# A minibinder against a TetR/AcrR family ligand-binding domain

The target is a TetR/AcrR family transcriptional regulator C-terminal ligand-binding domain-containing protein from Actinomycetes.

Target sequence: MPDGGTYEADLRAFLAATFALGSRPQVVELLRALMAEAQINAAFGERFRETFLAQRRAALGTIVERAVARGELPSGLTSQTVIDIVFGTLWYRVLAAHRPVDQALIDELVTVLTTRRQS

Starting binder sequence: QSKKELFDKEDKKKAKELFEELGEFIRDNPGLPSDLRRDMIDFIDELIVLFVLLIKQRFNDDDDDHDDDGDDLFLELLLLLKLLKLKKKQ

This is the structural model for those sequences.
């Protein structure tokens, strides 16, 4: 995974690459179809969750665990919550909002997920 | 919904073009760190696998009377991705 020397740089690079693919209309259509099939077909859904979804979460997890090791993860956030916020937002945009992710969303997610809180 | 749609020659061509475009995005993006580039290739590989499985479950293939028809589409798309990577090694 990217290692730009800071959590913010790494997270931004990951989101930019991932959302660039996820913003393409044909990819959005495919992602919607895959998720729909996963809800009604148990064997497909198991593969979808255990391979595709798990691999995407693990990739982001590498960046976030490095941030923890560097002391860069904001207090009050767990690694799992950061990962859930990123992919939950992506899937909401794909499934419910029917609009591509964009640079404004990337900027806001980076700001929210990297802002240190003194506690 | 009541019966499967046909996944014809044009649909296969569009799918091939999509994954070719995604492969070119990875190759033509000089700002991608090498570890992220590798991860994005794995992402496309898994997307192809899931796409083939989805097509086999929801669509009928064109009349192809040889052995297994679903494996042919998967192998063709995976080979396309690998060939796109090899073309750029030179």
């Amino acid at each position: 995974m990217p290692d730009g020397g800071t959590y913010e740089a790494d997270l931004r690079a990951f989101l930019a690459a991932t959302f660039a693919l996820g913003s393409r209309p044909q990819v959005v259509e495919l992602l919607r179809a895959l998720m729909a099939e996963a809800q009604i077909n148990a064997a497909f859904g198991e593969r979808f969750r255990e391979t595709f979804l798990a691999q995407r979460r693990a990739a982001l997890g590498t960046i976030v665990e490095r941030a923890v090791a560097r002391g860069e993860l904001p207090s009050g956030l767990t690694s799992q919550t950061v990962i859930d916020i990123v992919f939950g937002t992506l899937w909401y945009r794909v499934l419910a909002a029917h609009r591509p992710v964009d640079q404004a969303l990337i900027d806001e997610l980076v700001t929210v997920l990297t802002t240190r809180r003194q506690s | 919904q009541s019966k499967k749609e046909l996944f014809d020659k044009e649909d296969k061509k569009k799918a091939k073009e999509l994954f070719e475009e995604l492969g070119e995005f990875i190759r033509d993006n000089p700002g991608l760190p090498s570890d992220l580039r590798r991860d994005m290739i794995d992402f496309i590989d898994e997307l192809i696998v899931l796409f083939v499985l989805l097509i086999k479950q929801r669509f009928n293939d064109d009349d192809d009377d040889h052995d297994d028809d679903g494996d042919d589409l998967f192998l063709e798309l995976l080979l396309l991705l690998k060939l796109l990577k090899l073309k750029k090694k030179q």

None of these binders has been made or tested; all structures and binding effects are predictions.

## The face of binder helix 2

The first variant, L36K/M40A, changes two residues in helix 2 of the binder. L36 rests against target P2, A13, F14 and A17, and M40 against target A17 and L21. The pair is predicted to hurt binding severely relative to the template, the best design so far and here the starting one. No reliable complex emerges. Lysine brings charge to a nonpolar patch while alanine removes bulk, and either could be responsible.

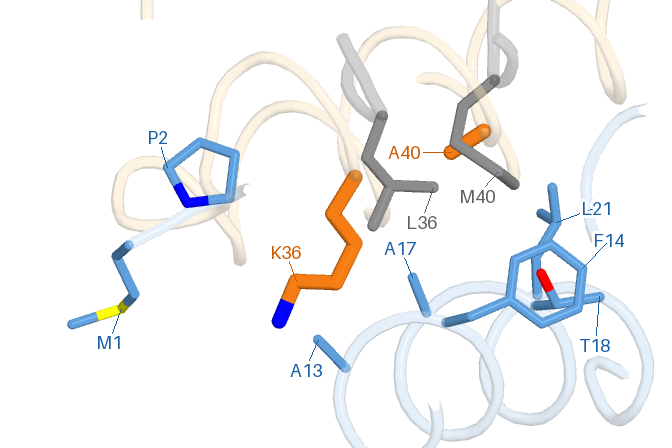
L36K/M40A near target P2, A13, F14, A17 and L21, with old side chains gray, new ones orange and target residues blue. The close-ups each come from a single predicted structure, whose polar contacts are dashed; the text follows the consensus of the predictions, so the two can differ.

E46G/L50E/L53E moves along the same helix. Binder E46 forms a salt bridge with target R47 and a hydrogen bond with T51, and touches F52. Binder L50 sits among target L34, F44, R47, F48 and F52, while L53 meets F44 and R47. In the calculations, the combination appears to compromise binding badly, leaving the binder's placement uncertain. Burying a carboxylate at the largely hydrophobic position 50 is a plausible cause.

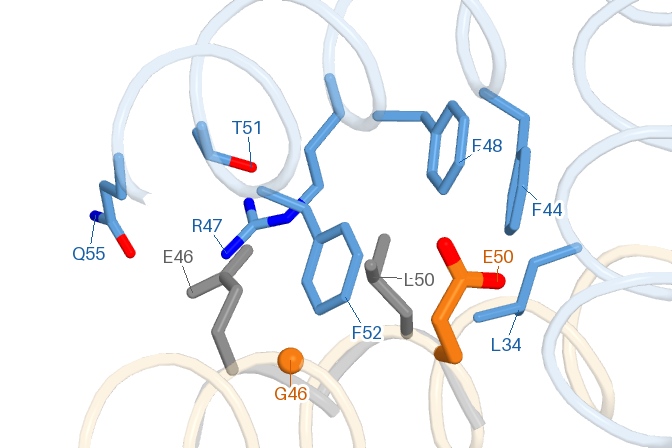
L50E and E46G laid onto the template's pose, near target L34, F44, R47, F48 and F52.

F25W/L36Y/L50Q alters L36 and L50 again, along with F25 in binder helix 1, which lies against target A20 and L21. This variant is expected to fall far short of the template, and has no dependable pose. The larger rings may crowd their sites, and glutamine may suit the aromatic surroundings of position 50 poorly.

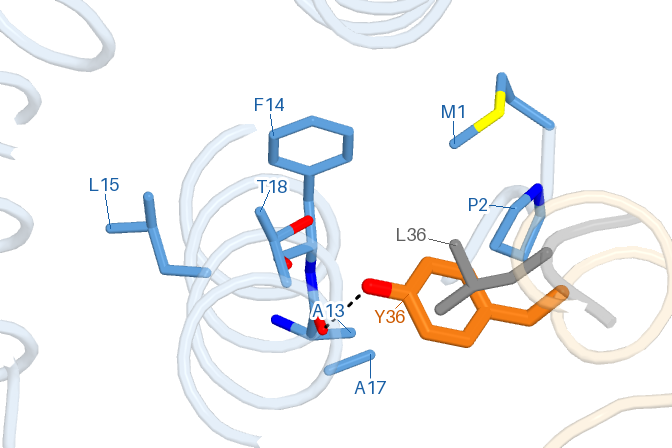
L36Y beside target P2, A13, F14 and A17.

In L47Y/V49R/L50W, L50 changes together with L47, which contacts target L30 and F52, and V49, which only grazes target R47. The modelled effect on binding is strongly harmful, with no clear docking arrangement. Two bulky aromatics about a helical turn apart may overfill a space that accommodates leucines.

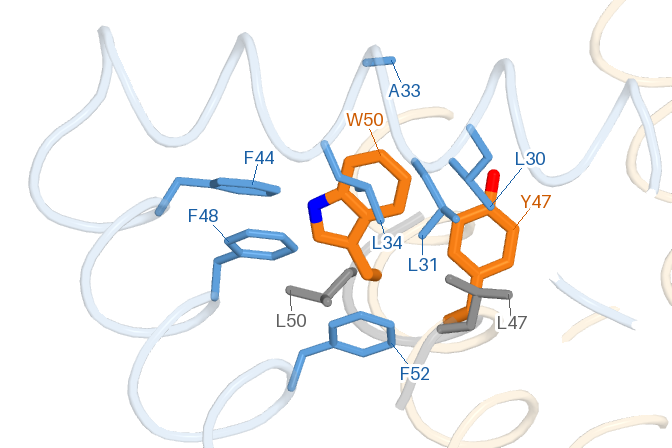
L50W and L47Y superimposed on the template's pose, among target L30, L34, F44, F48 and F52.

D42N/L50M pairs another replacement of L50 with one at D42, which has no lasting contact with the target. By prediction, it boosts binding, and it becomes the template. M50 keeps the leucine's partners, and N42 makes no steady contact. Elsewhere, binder L22 reaches target L21, and binder E46 hydrogen-bonds to target Q55. Flexible, nonpolar methionine may fit the pocket better, although removing the charge at 42 could also contribute.

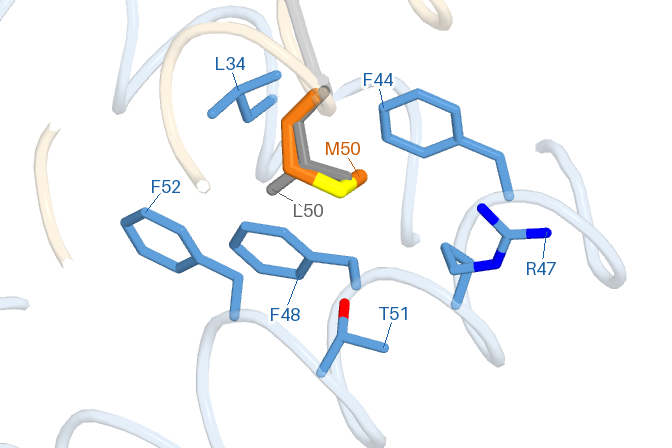
L50M among target L34, F44, R47, F48 and F52.

F43M/E46G/D69A replaces F43, which lies against target L21, F52 and R56; E46, which meets target F52 and Q55; and D69, in helix 3, which has no stable target contact. The variant is expected to bind about as well as the template, which stays. M43 retains the ring's partners, whereas G46 loses the hydrogen bond and hardly reaches F52. Some packing by binder L22, P33 and L53 also disappears. The polar contact at 46 thus seems dispensable in this setting.

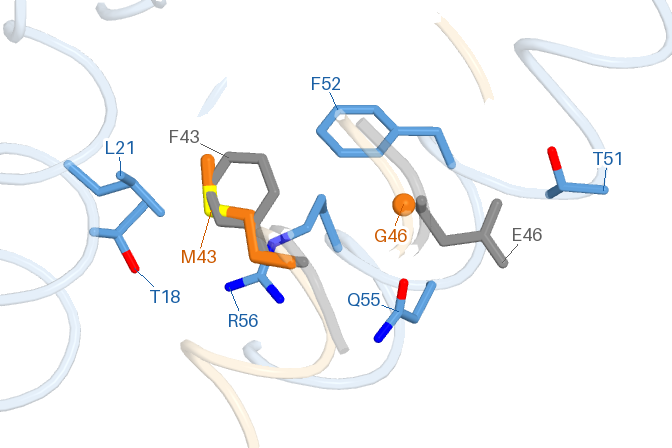
F43M and E46G near target L21, F52, Q55 and R56.

## Helix 1, the connecting loop and helix 2

E21A/L22A/F43P changes F43 along with two residues of binder helix 1. E21 forms a salt bridge with target R24, and L22 lies against target L21, R24 and V27. Binding is computed to suffer greatly, and no credible pose is found. Proline lacks the backbone NH that a helix needs, so it may distort helix 2 just as the alanines strip contacts from helix 1.

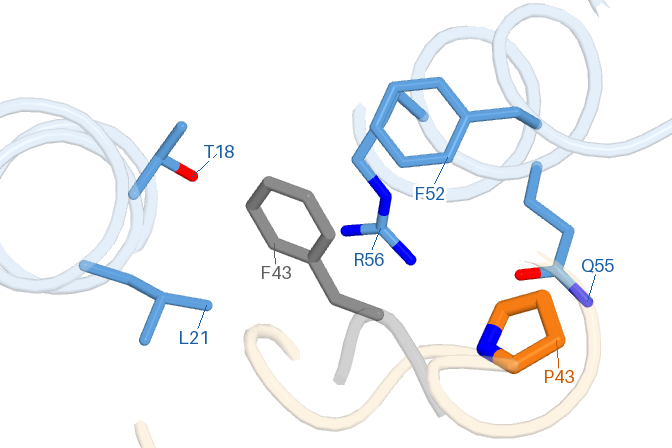
F43P laid onto the template's pose, near target L21, F52 and R56.

F25K/D35W/L36F involves F25, now resting on target A20, D35, which touches target M1, and L36 on its patch around target F14. In the model, these replacements appear to weaken binding sharply, and the complex is poorly defined. Lysine may be a poor substitute for the nonpolar ring at 25, or phenylalanine too large at 36; the effect of the tryptophan cannot be separated from theirs.

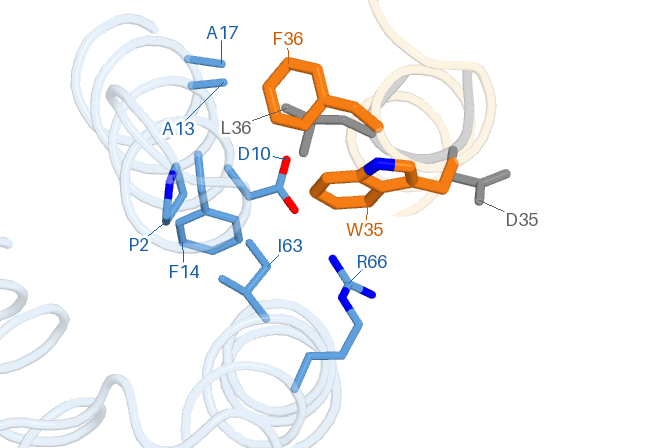
L36F and D35W near target P2, D10, A13, F14, A17 and I63.

L18M/E21R replaces binder L18, which contacts target Q26, and reverses the charge of E21, the partner of target R24. The variant should roughly equal the template in predicted binding and is not adopted. M18 still meets Q26, but R21 finds no steady partner, and binder E46 loses its hydrogen bond to target Q55. The salt bridge to R24 apparently adds little, perhaps because water competes for it.

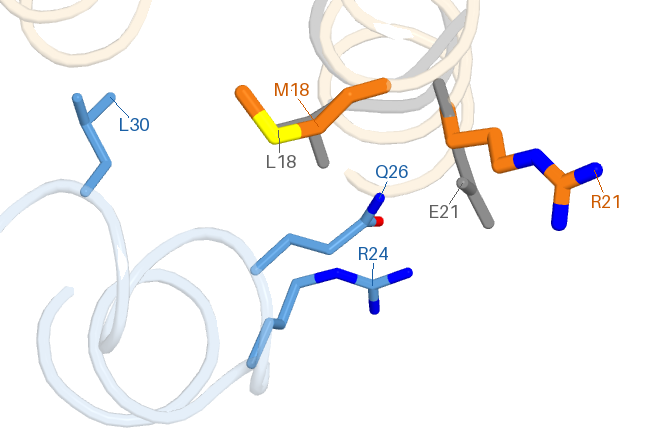
L18M and E21R beside target R24, Q26 and L30.

L22A/P33T/D35N alters L22, against target L21, R24 and V27, the loop residue P33, against target P2, and D35, against target M1. Together they hurt predicted binding. A22 only brushes target L21, and T33 and N35 lose steady contact. Binder L18 gains target V27, and binder E46 trades Q55 for a salt bridge with target R56, while binder M50 and L53 lose some packing. Thinner coverage of the target probably explains the decline.

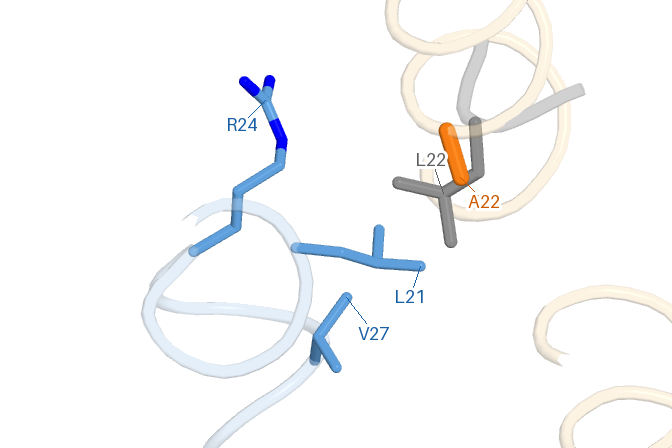
L22A facing target L21, R24 and V27.

L32I/L47A combines a replacement at loop residue L32, which scarcely touches target A17, with one at L47, which rests on target L30 and F52. The calculations point to much weaker binding. I32 behaves like the leucine, but A47 loses L30 and barely reaches F52, and binder L36 slips off target A13. A cavity at 47, in the middle of the interface, is the likeliest explanation.

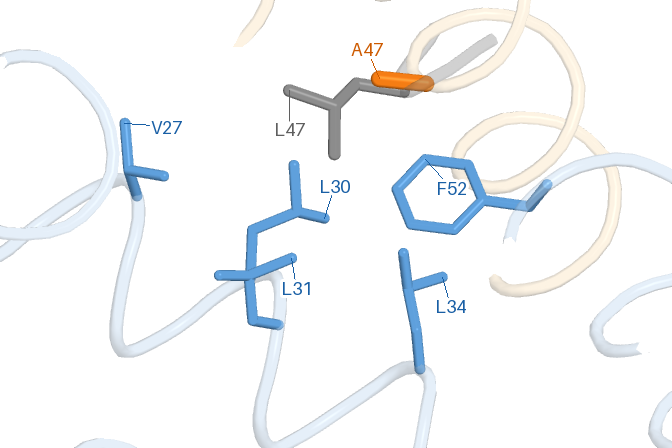
L47A near target L30, L34 and F52.

E21K/L36Y revisits the salt bridge to target R24 and the leucine on target P2, A13, F14 and A17. This variant is expected to lag far behind the template. K21 has no steady partner. Y36 hydrogen-bonds to the backbone of target D10 and touches A13 and I63, but gives up P2, F14 and A17. Among other shifts, binder P33 and D35 let go of the target's N terminus. Since charge reversal at 21 was tolerated in L18M/E21R, tyrosine is the stronger suspect: its hydrogen bond seems not to repay the lost packing.

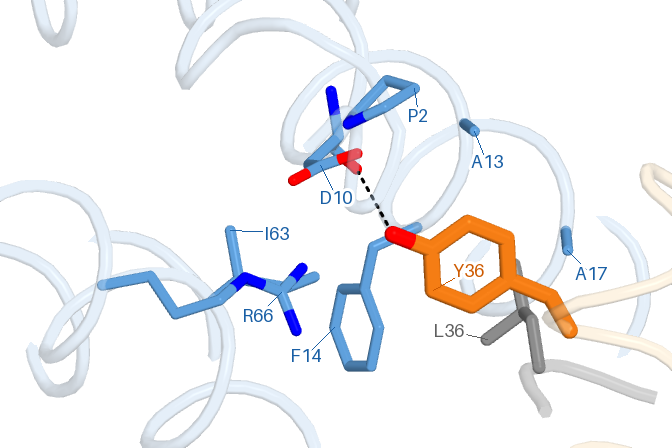
Y36 in place of L36, near target D10, A13, F14, A17 and I63.

L22I/F25Q/L47N changes L22, on target L21, R24 and V27; F25, on target A20; and L47, on target L30 and F52. The computed result is a large loss of binding, without a trustworthy pose. Polar amides at 25 and 47 are probably poor partners for these nonpolar surfaces.

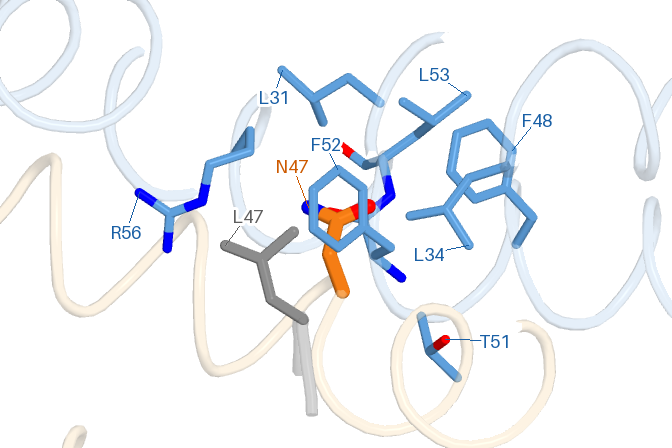
L47N placed on the template's pose, near target L31, L34, F48 and F52.

## The ends of helix 2

D35W/L53E/Q57V spans the helix. Binder D35 touches target M1, L53 lies against target F44 and R47, and Q57 hydrogen-bonds to target N41 in the starting design. The model indicates stronger binding, and this variant becomes the template. W35 spreads across target M1, P2, D10 and I63 and hydrogen-bonds to D3. E53 keeps the leucine's partners, and V57 rests on target E37. Binder E46 exchanges Q55 for a salt bridge with target R56, while binder P33 and L36 release target P2.

The broad indole surface is an attractive explanation, though it is not isolated here. D35W and L53E each appeared earlier in a variant with far weaker predicted binding, which suggests that their companions caused those losses.

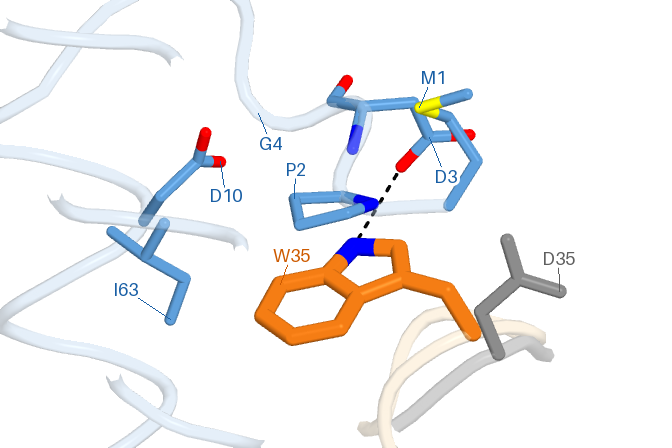
D35W beside target M1, P2, D3, D10 and I63.

N29H/W35D/F43M returns that tryptophan to aspartate. It also changes loop residue N29, which has no steady partner, and F43, on target L21, F52 and R56. The variant is expected to fall short of the template. D35 touches only M1, H29 grazes target A20, and M43 keeps its site. Helix 1 gains contacts with target Q26 and L30, while binder L22 loses V27 and binder M50 loses F52. Because F43M was tolerated before, the result supports a contribution from W35.

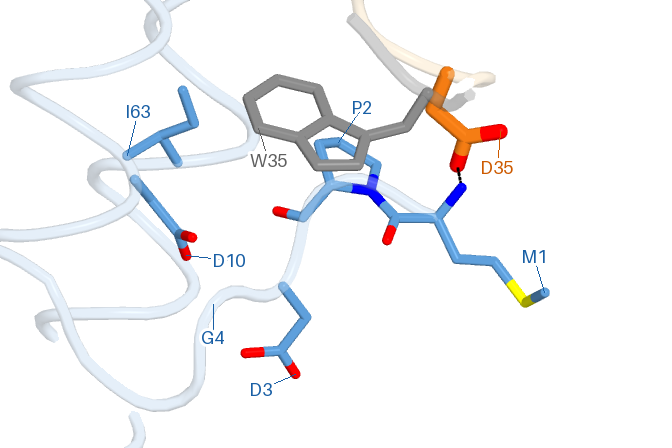
W35D beside target M1, P2, D3, D10 and I63.

## The flanks and centre of the interface

L22K/E53R introduces positive charge at binder L22, beside target L21, R24 and V27, and at binder E53, beside target F44 and R47. The pair is predicted to damage binding heavily, and no convincing complex forms. Each new side chain would lie near a target arginine, so repulsion is plausible at both sites.

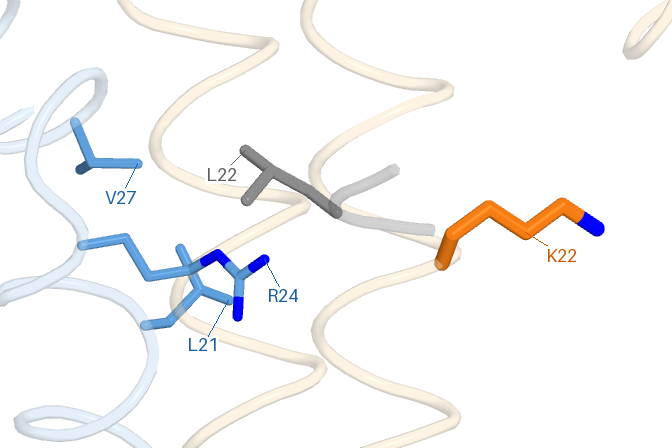
L22K laid onto the template's pose, near target L21, R24 and V27.

L18E/N42P/L47N replaces L18, on target Q26; N42, which now just brushes target R56; and L47, on target L30 and F52. In the calculations, binding appears greatly compromised, and the pose is unresolved. A proline within helix 2 and a polar group at 47 are both likely liabilities.

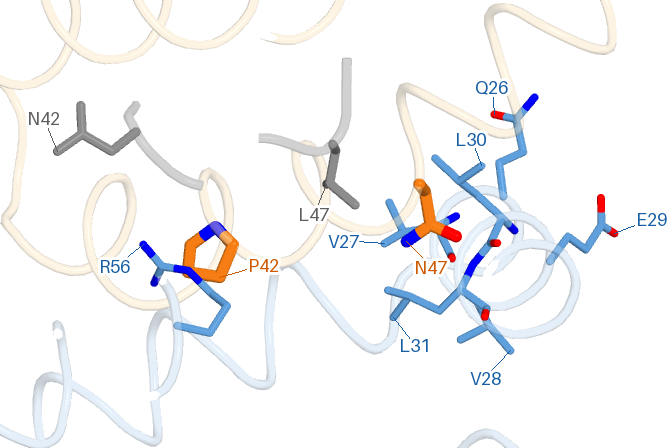
L47N and N42P overlaid on the template's pose, with target V27, L30, L31 and R56.

F43H/E53Q changes the ring that contacts target L21, F52 and R56 and the glutamate next to target F44 and R47. This variant is expected to bind less well than the template. H43 keeps the same neighbours, but Q53 touches only R47. Binder E46 loses its salt bridge, and binder L22 loses packing, although L18, F25 and M40 gain some. Histidine may be too polar for its site, or the negative charge near R47 may be missed.

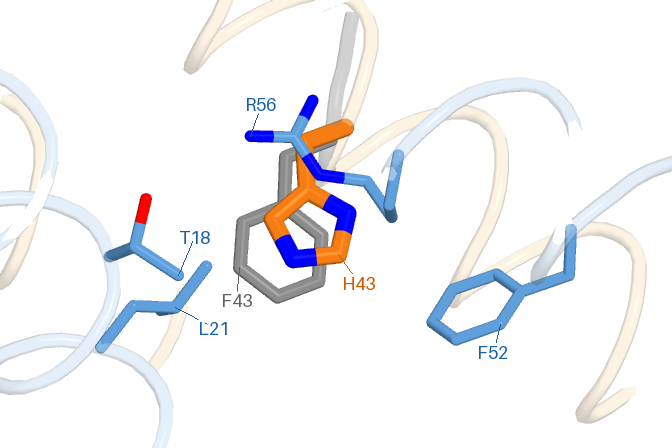
F43H among target T18, L21, F52 and R56.

R38Y/F43L/F51A alters F43 again, together with R38, which has no steady target contact, and F51, which rests on target L30. These replacements reduce predicted binding. Y38 finds no partner, while L43 and A51 keep their predecessors' neighbours. Binder L22 loses target V27 and V57 loses target E37, while binder L18 and M40 gain contacts. These shifts do not clearly explain the result, though smaller side chains may bury less surface.

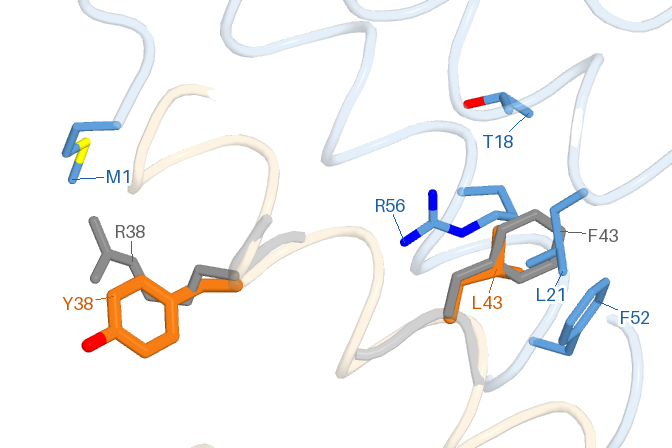
F43L and R38Y with target M1, L21, F52 and R56.

## What the target asks of a binder

The best design overall carries D35W/D42N/L50M/L53E/Q57V. It is predicted to bind far better than the starting design, with a confidently modelled interface.

Final binder sequence: QSKKELFDKEDKKKAKELFEELGEFIRDNPGLPSWLRRDMINFIDELIVMFVELIKVRFNDDDDDHDDDGDDLFLELLLLLKLLKLKKKQ

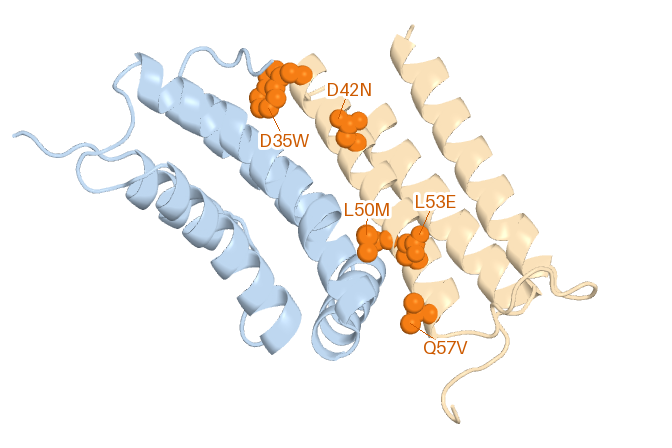
The final complex, with the target pale blue, the binder pale orange and side chains that differ from the start shown as orange spheres.

The predictions favor a continuous nonpolar stripe along binder helix 2, with side chains sized to their sites. Leucine suits position 36, over target A13, F14 and A17, and position 47, against target L30 and F52. Methionine suits position 50, among target L34, F44, F48 and F52, and phenylalanine suits 43, where methionine can also serve. M40, F51 and L54 complete the stripe, though L54 is never varied. In helix 1, the predictions favor keeping L22 and F25 against the target's surface from A20 to V27.

At the ends of helix 2, they favor tryptophan at 35, covering the target's N terminus and I63, in combination with glutamate at 53 near target R47 and valine at 57 on target E37. The polar contacts of binder E21 and E46 seem less important.

Since the replacements come in groups, the cautions are inferences. The predictions argue against proline within helix 2, polar or charged groups in the nonpolar stripe, large rings at 36, 47 or 50, alanine at 22 or 47, and positive charge at 22 or 53, beside target R24 and R47.